# Reading an Interface: A Small Binder on an SRPBCC Protein

The target is an SRPBCC family protein from Bacillota. Proteins of this family typically fold around a deep, greasy pocket.

Target sequence: MSWESEMTIHANIETVWQLFTEENMQRIMPQVVAHKLVSTDPITRTNIYEETYAEGKREETYLLTEIILLDTPTEKHKSFDFTIAKMIHSMGEFQLKKITDTETLFIYRGKNEGVNFLGKTMLKIGSQKKNDEVVENFVQLVKKEAEKDEMKKSSE

Starting design: MRRRRRAFPFTFISLNFLLDVAEAVEAALAAARRRNGDGDGDEEDEEEIVERIVKRFMKAYDADMDRQ

The starting design is a 68-residue minibinder: a loop, then two helices. Every structure here is a model, and whether an edit helps or hurts binding is a computed prediction that no experiment has confirmed.

How does the starting design sit? Its loop lays F8, P9, F10 and F12 against the target, touching residues such as Y53, F82, F138 and K130. Where the loop runs into helix 1, S14, L15 and N16 meet the target's E55, and D20 and E23 form salt bridges with its R58. Further along helix 1, F17, L18 and V21 face the target's M122, while A22 touches M87. Helix 2 places V50, V54 and M58 along the target helix that carries F117, M122 and I125.

Each round below edits the parent sequence, meaning the best design so far. Try to guess each outcome before reading the result.

## Where the loop meets helix 1

What happens with four edits at once: N to T at position 16, L to M at position 18, E to V at position 51 and M to I at position 58? In the parent sequence, N16 hydrogen-bonds to the target's E55 and L18 touches its M122. E51 forms a salt bridge with K124, and M58 touches M122, I125 and G126.

Result: the round ranks level with the parent sequence, which stays unchanged. T16 still hydrogen-bonds to E55, and M18 now reaches I84, A85 and M87. V51 gives up the salt bridge for contact with F117, and I58 keeps only I125. Gains and losses may offset each other, but the edits cannot be separated.

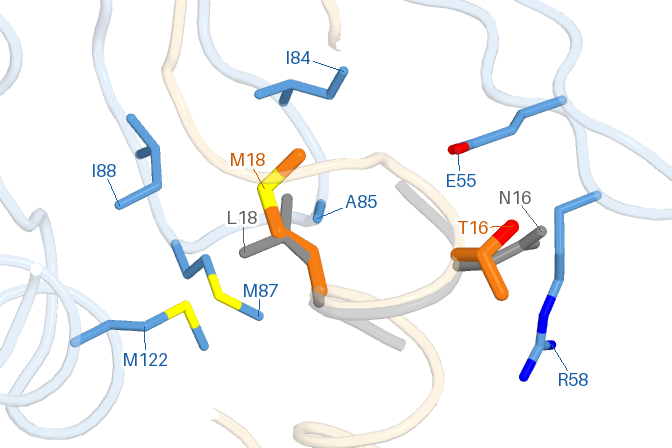
Close-up of L18M and N16T with the target's E55, R58, I84, A85, M87, I88 and M122; old side chains are gray, new ones orange and target residues blue. Each close-up shows one of several predicted models, with close polar atoms joined by dashes; the discussion ignores those that don't recur across predictions.

S14 sits at the end of the loop, where it hydrogen-bonds to the target's acidic E55. Could a positive charge do better there, with S to K at position 14?

Result: computed binding goes down, and the parent sequence stays. K14 still touches E55, but the hydrogen bond is gone, and so is the one from N16's side chain to E55. Opposite charges should attract, so the likely cost is the loss of these hydrogen bonds.

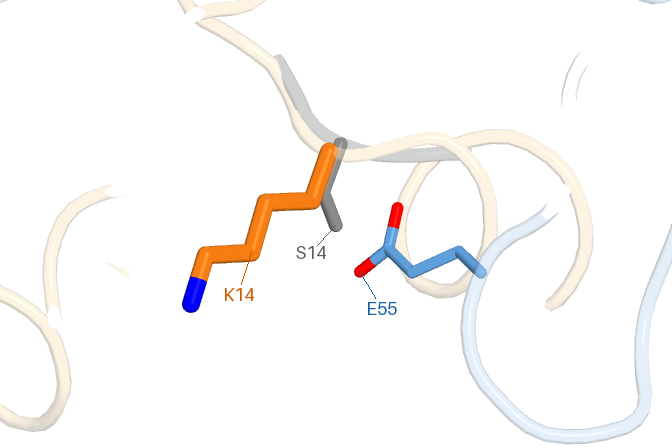
Close-up of S14K beside the target's E55.

L15 opens helix 1. Its side chain touches the target's Y53, E55, R58, E59 and E60, and its backbone hydrogen-bonds to E55. Does an aromatic ring suit this spot, with L to F at position 15?

Result: the edit ranks lower and is not kept. F15 touches Y53, E60 and I84 and keeps the backbone hydrogen bond, but loses its contacts with R58 and E59. The ring probably fits this mixed surface less well than leucine does.

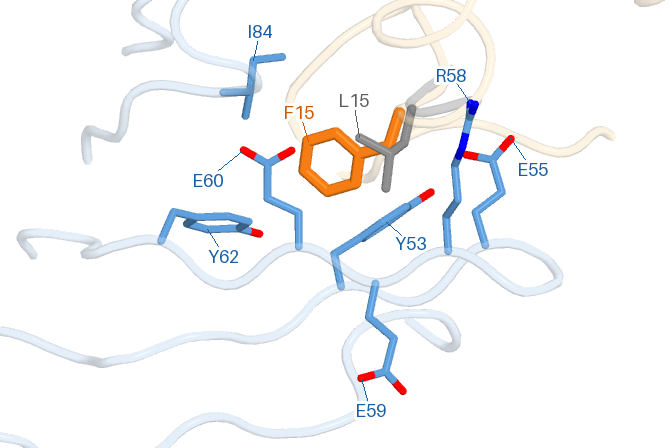
Close-up of L15F with the target's Y53, E55, R58, E59, E60, Y62 and I84.

One turn on, D20 forms a salt bridge with the target's R58. What if that charge gives way to a greasy side chain, with D to I at position 20?

Result: the edit ranks far lower, so D20 stays. I20 finds no lasting contact with the target. Isoleucine has no charge to pair with arginine, which probably explains much of the drop.

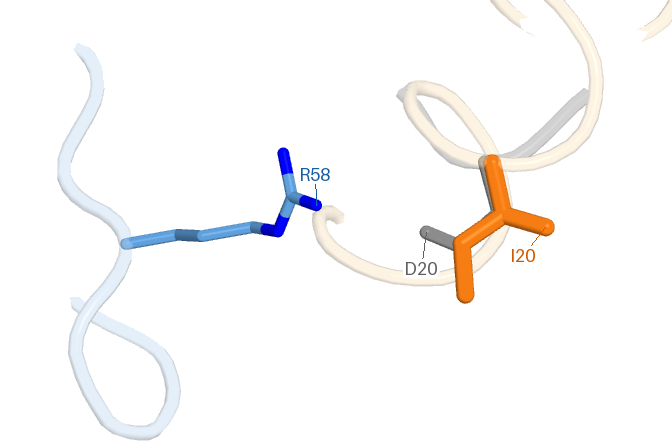
Close-up of D20I beside the target's R58.

## The inner face of helix 1

L18 points at the target's M122, in a largely nonpolar neighborhood. How does a polar side chain of similar size fare, with L to N at position 18?

Result: the edit is expected to reduce affinity, and the parent sequence stands. N18 touches A85 and M87 instead of M122, while nearby A22 loses its contact with M87. A polar amide is probably a poor match for these nonpolar neighbors.

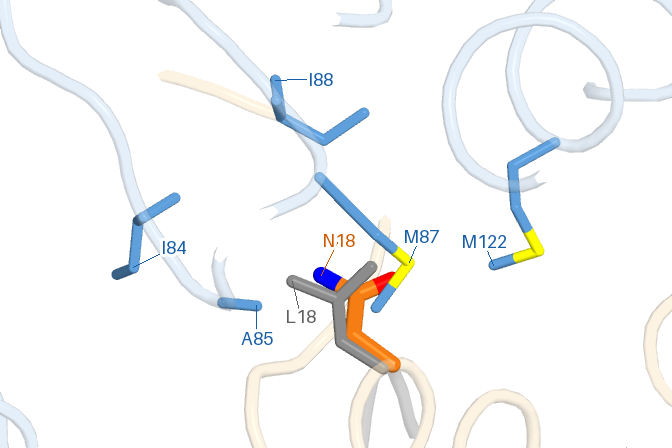
Close-up of L18N with the target's I84, A85, M87, I88 and M122.

A22 is a small residue touching the target's M87. Would a much larger one make better use of the space, with A to W at position 22?

Result: computed binding goes down, and A22 remains. W22 keeps M87 and adds L118, so the contacts alone do not explain the drop. The extra bulk may be hard to accommodate.

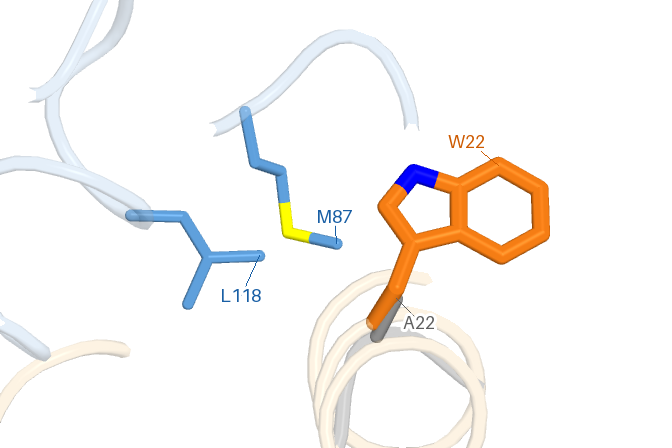
Close-up of A22W with the target's M87 and L118.

Back at position 18, where leucine meets M122, what does a full negative charge do, with L to D?

Result: this edit ranks far lower and is dropped. D18 still touches M122, but the binder's F12, I13 and A22 each lose a contact, with the target's K130, M122 and M87 respectively. Burying a charge against nonpolar residues is usually costly, and that is the likely problem.

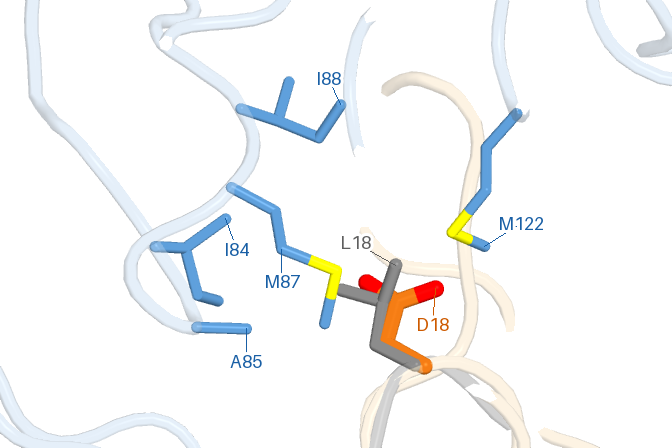
Close-up of L18D with the target's I84, A85, M87, I88 and M122.

## The loop and the helices together

Now four edits arrive together: F to N at position 10, F to V at position 12, L to Y at position 15 and L to Q at position 18. In the parent sequence, F10 touches the target's M29, F80 and F82, and its backbone hydrogen-bonds to N112. F12 touches M1, G126, K130 and N131. L15 covers the stretch from Y53 to E60, and L18 meets M122.

Result: the round ranks lower, and none of the edits is carried forward. Y15 keeps all of leucine's contacts, adds I84 and A85, and gains a hydrogen bond to E60. Q18 still touches M122. In the loop, however, N10 touches only W3, and V12 only K130 and N131. The thinner loop contacts may outweigh Y15's gains, though no single edit can be blamed.

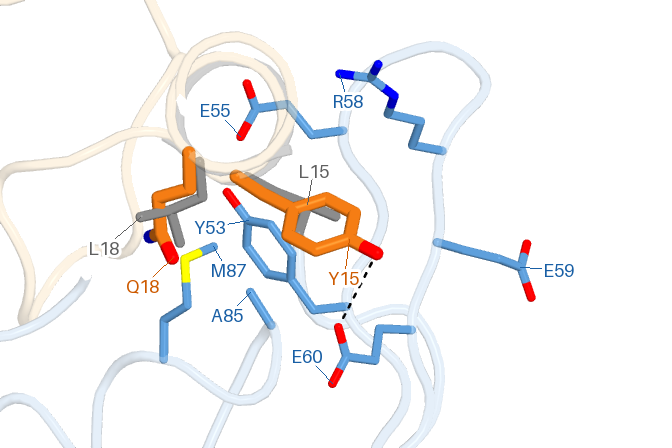
Close-up of L15Y and L18Q with the target's Y53, E55, R58, E59, E60, A85 and M87.

Another group trims side chains: R to N at position 6, F to V at position 8, F to L at position 12 and L to A at position 18. R6 only grazes the target's Q31, and F8 touches Y53, F82 and I84. F12 and L18 have the contacts just described. How much does the interface depend on this bulk?

Result: computed binding goes down, and the parent sequence stays. N6 has no lasting contact, V8 touches Q31 and Y53, L12 touches only N131, and A18 shifts to M87. Lost nonpolar surface is a reasonable suspect, shared among the edits.

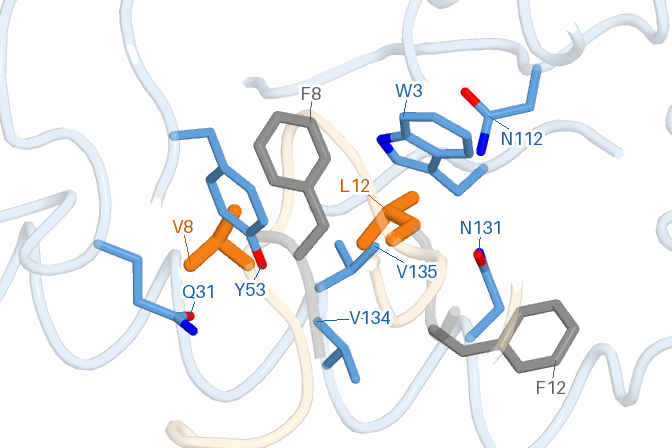
Close-up of F12L and F8V with the target's W3, Q31, Y53, N112, N131, V134 and V135.

L15, with its broad contacts from Y53 to E60, can also be shortened. Is valine enough, with L to V at position 15?

Result: no, the edit ranks lower. V15 touches Y53, E60 and I84 and keeps the backbone hydrogen bond to E55, but it no longer reaches R58 or E59. The shorter side chain probably covers too little.

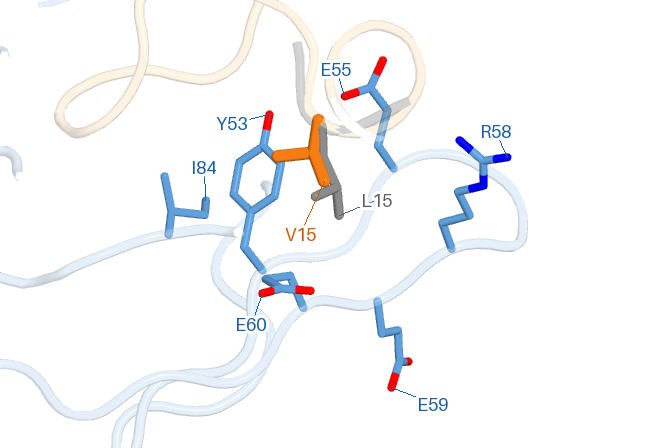
Close-up of L15V with the target's Y53, E55, R58, E59, E60 and I84.

Next come F to Y at position 12, N to Q at position 16, E to N at position 47 and D to T at position 66. F12 lies across the target's M1, G126, K130 and N131, and N16 hydrogen-bonds to E55. E47 touches F117, and D66 forms a salt bridge with K130. What is the sum of these edits?

Result: there is no clear change, so the parent sequence stays. Y12's side chain hydrogen-bonds to the backbone of S127, and N47 still touches F117. Q16 loses its side-chain hydrogen bond to E55, and T66 loses the salt bridge. Benefits and costs may cancel, but this round cannot assign them.

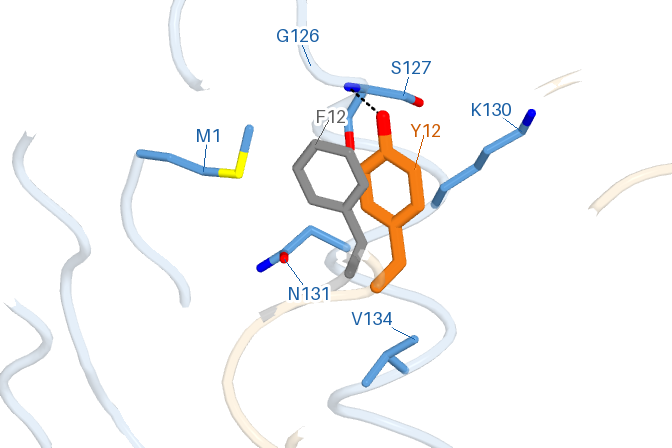
Close-up of F12Y with the target's M1, G126, S127, K130, N131 and V134.

One more group combines T to V at position 11, F to L at position 12, A to V at position 22 and V to Y at position 50. T11 makes only slight contact with the target's N112, N131 and V134. F12 is as before, A22 touches M87, and V50 touches F117 and L118. Does this reshuffling of nonpolar groups hold the interface together?

Result: the round ranks far lower, and all four edits are dropped. V11 touches F82 and I84, and L12 touches W3, N131, V134 and V135. Y50 loses L118, and E51 loses its salt bridge with K124. The contacts show a rearranged interface but do not single out a cause.

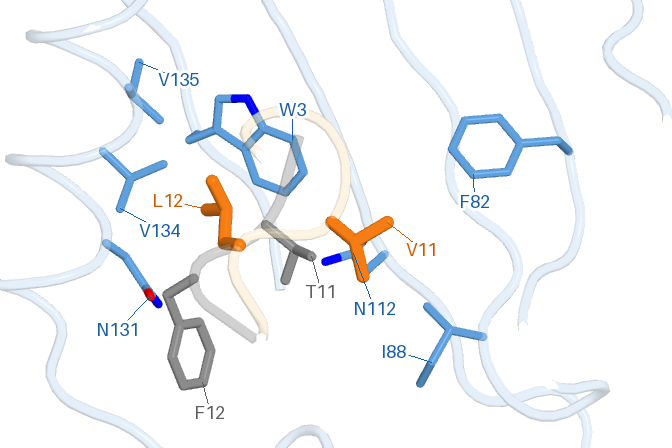
Close-up of F12L and T11V with the target's W3, F82, I88, N112, N131, V134 and V135.

## The start of helix 2 and the tip of the loop

E47, near the start of helix 2, touches the target's F117. Does its charge matter, with E to T at position 47?

Result: the edit ranks about level, and E47 stays. T47 still touches F117. Since phenylalanine offers no charge to pair with, losing the glutamate probably costs little.

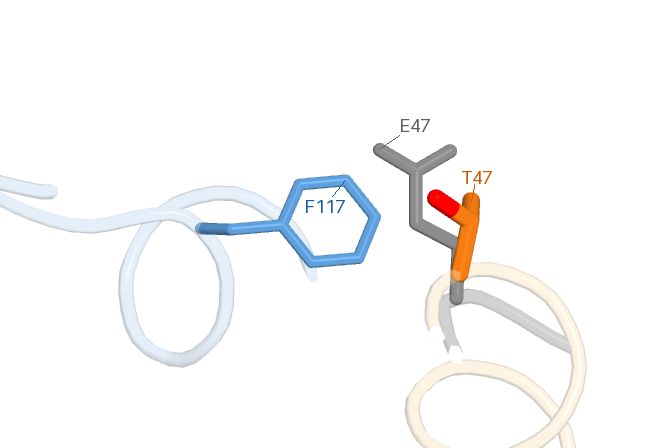
Close-up of E47T beside the target's F117.

F12 touches the target's M1, G126, K130 and N131, and its backbone hydrogen-bonds to N131. What does one added hydroxyl do here, with F to Y at position 12 as the only edit?

Result: computed binding goes up, and Y12 joins the parent sequence. Its side chain hydrogen-bonds to the backbone of S127 and still touches K130 and N131. The ring stays while the hydroxyl adds a polar contact, which probably accounts for the gain.

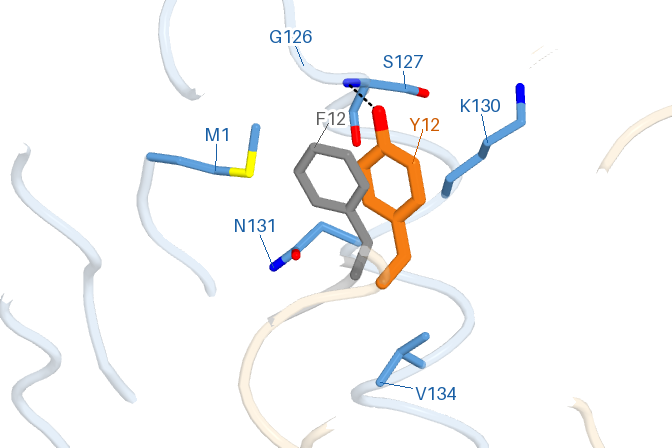
Close-up of F12Y with the target's M1, G126, S127, K130, N131 and V134.

## Helix 1 and the loop, with Y12 in place

In the new parent sequence, L18 touches the target's A85, M87, I88 and M122. What does a longer, unbranched nonpolar side chain do, with L to M at position 18?

Result: the edit is expected to enhance affinity and is carried forward. M18 keeps A85, M87 and I88 but loses M122, so the contacts do not explain the gain. Methionine's flexibility may help it settle among these nonpolar residues.

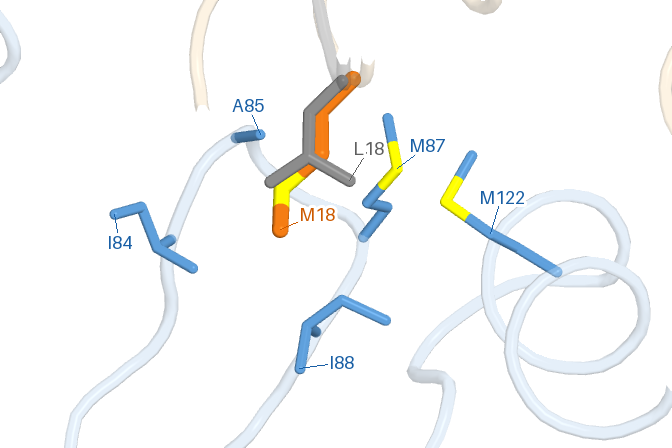
Close-up of L18M with the target's I84, A85, M87, I88 and M122.

N16 hydrogen-bonds to the target's E55 through its side chain and to R58 through its backbone. Can a smaller polar residue stand in, with N to T at position 16?

Result: the two rank about the same, and N16 stays. T16 hydrogen-bonds to E55 through both side chain and backbone, though its link to R58 is lost. Keeping a polar group beside E55 may be what matters.

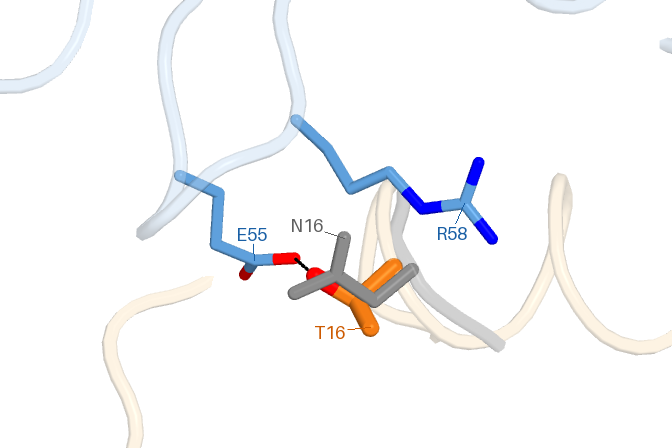
Close-up of N16T with the target's E55 and R58.

F8 touches the target's Y53 and I84 from the loop. How much does its ring contribute, with F to N at position 8?

Result: the ranking hardly moves, and F8 stays. N8 only grazes Q31, Y53 and V134. Elsewhere, Y12 gains contact with V134, and N16's side chain hydrogen-bonds to the backbone of E55. These gains may make up for the lost ring.

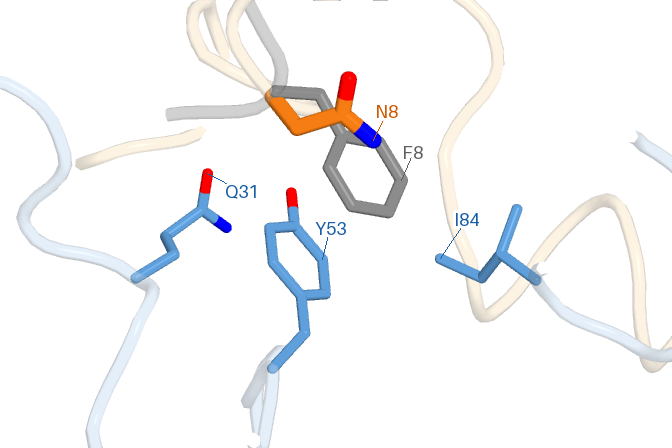
Close-up of F8N with the target's Q31, Y53 and I84.

Finally for this region, four edits come together: T to L at position 11, L to K at position 19, V to L at position 21 and V to I at position 50. T11 makes slight contact with the target's N112, N131 and V134, and L19 touches R58. V21 meets M122, and V50 meets F117 and L118. Where does the balance fall?

Result: the combination ranks higher, and all four edits enter the parent sequence. K19 forms a salt bridge with E60, L21 adds L118 to M122, and I50 keeps both of its contacts. L11 still touches its neighbors only lightly. The new charge pair and the larger nonpolar side chains plausibly help, but the credit is shared.

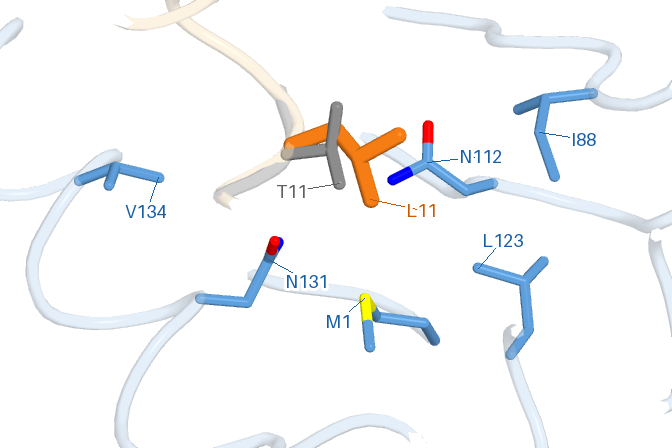
Close-up of T11L with the target's M1, I88, N112, L123, N131 and V134.

## The finished design

That last parent sequence is the overall best, and it ranks far higher than the starting design. It carries L11, Y12, M18, K19, L21 and I50.

Final design: MRRRRRAFPFLYISLNFMKDLAEAVEAALAAARRRNGDGDGDEEDEEEIIERIVKRFMKAYDADMDRQ

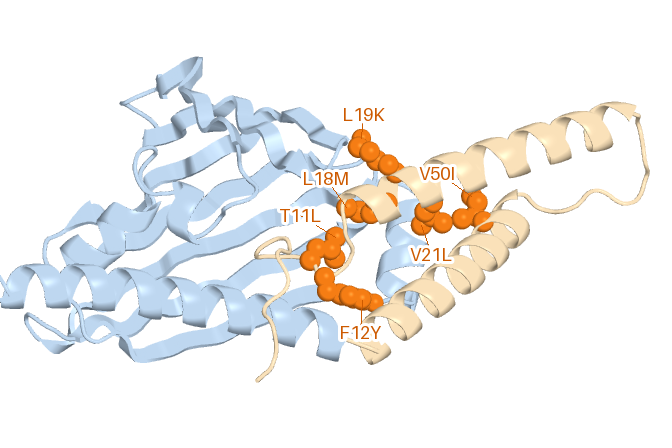
The whole final complex, with the target in pale blue, the binder in pale orange and the side chains that differ from the start as orange spheres.

## What this target wants from a binder

The predictions favor a loop tip with an aromatic ring at position 12, ideally tyrosine, which can also hydrogen-bond to the backbone of the target's S127. Leucine and valine there appear only in lower-ranked groups, so their own effects remain uncertain.

Where helix 1 begins, they favor leucine at position 15, since phenylalanine and valine each rank lower alone. Serine is preferred to lysine at position 14, while asparagine and threonine look interchangeable at position 16. An acid at position 20 matters greatly, as the partner of the target's R58.

Facing the target's A85, M87 and M122, position 18 wants a nonpolar side chain of good length. Methionine is favored with Y12 in place, asparagine is worse and aspartate much worse. Position 22 is better small than filled with tryptophan.

Lysine at position 19, near the target's acidic E60, and leucine at 21 and isoleucine at 50, along its M122, L118 and F117, are favored as a set with leucine at 11. Their separate contributions are unknown. Positions 8 and 47 look tolerant of the single edits made there.

Above all, the predictions advise against placing charge on the nonpolar face of helix 1, or removing it where the target offers an opposite charge.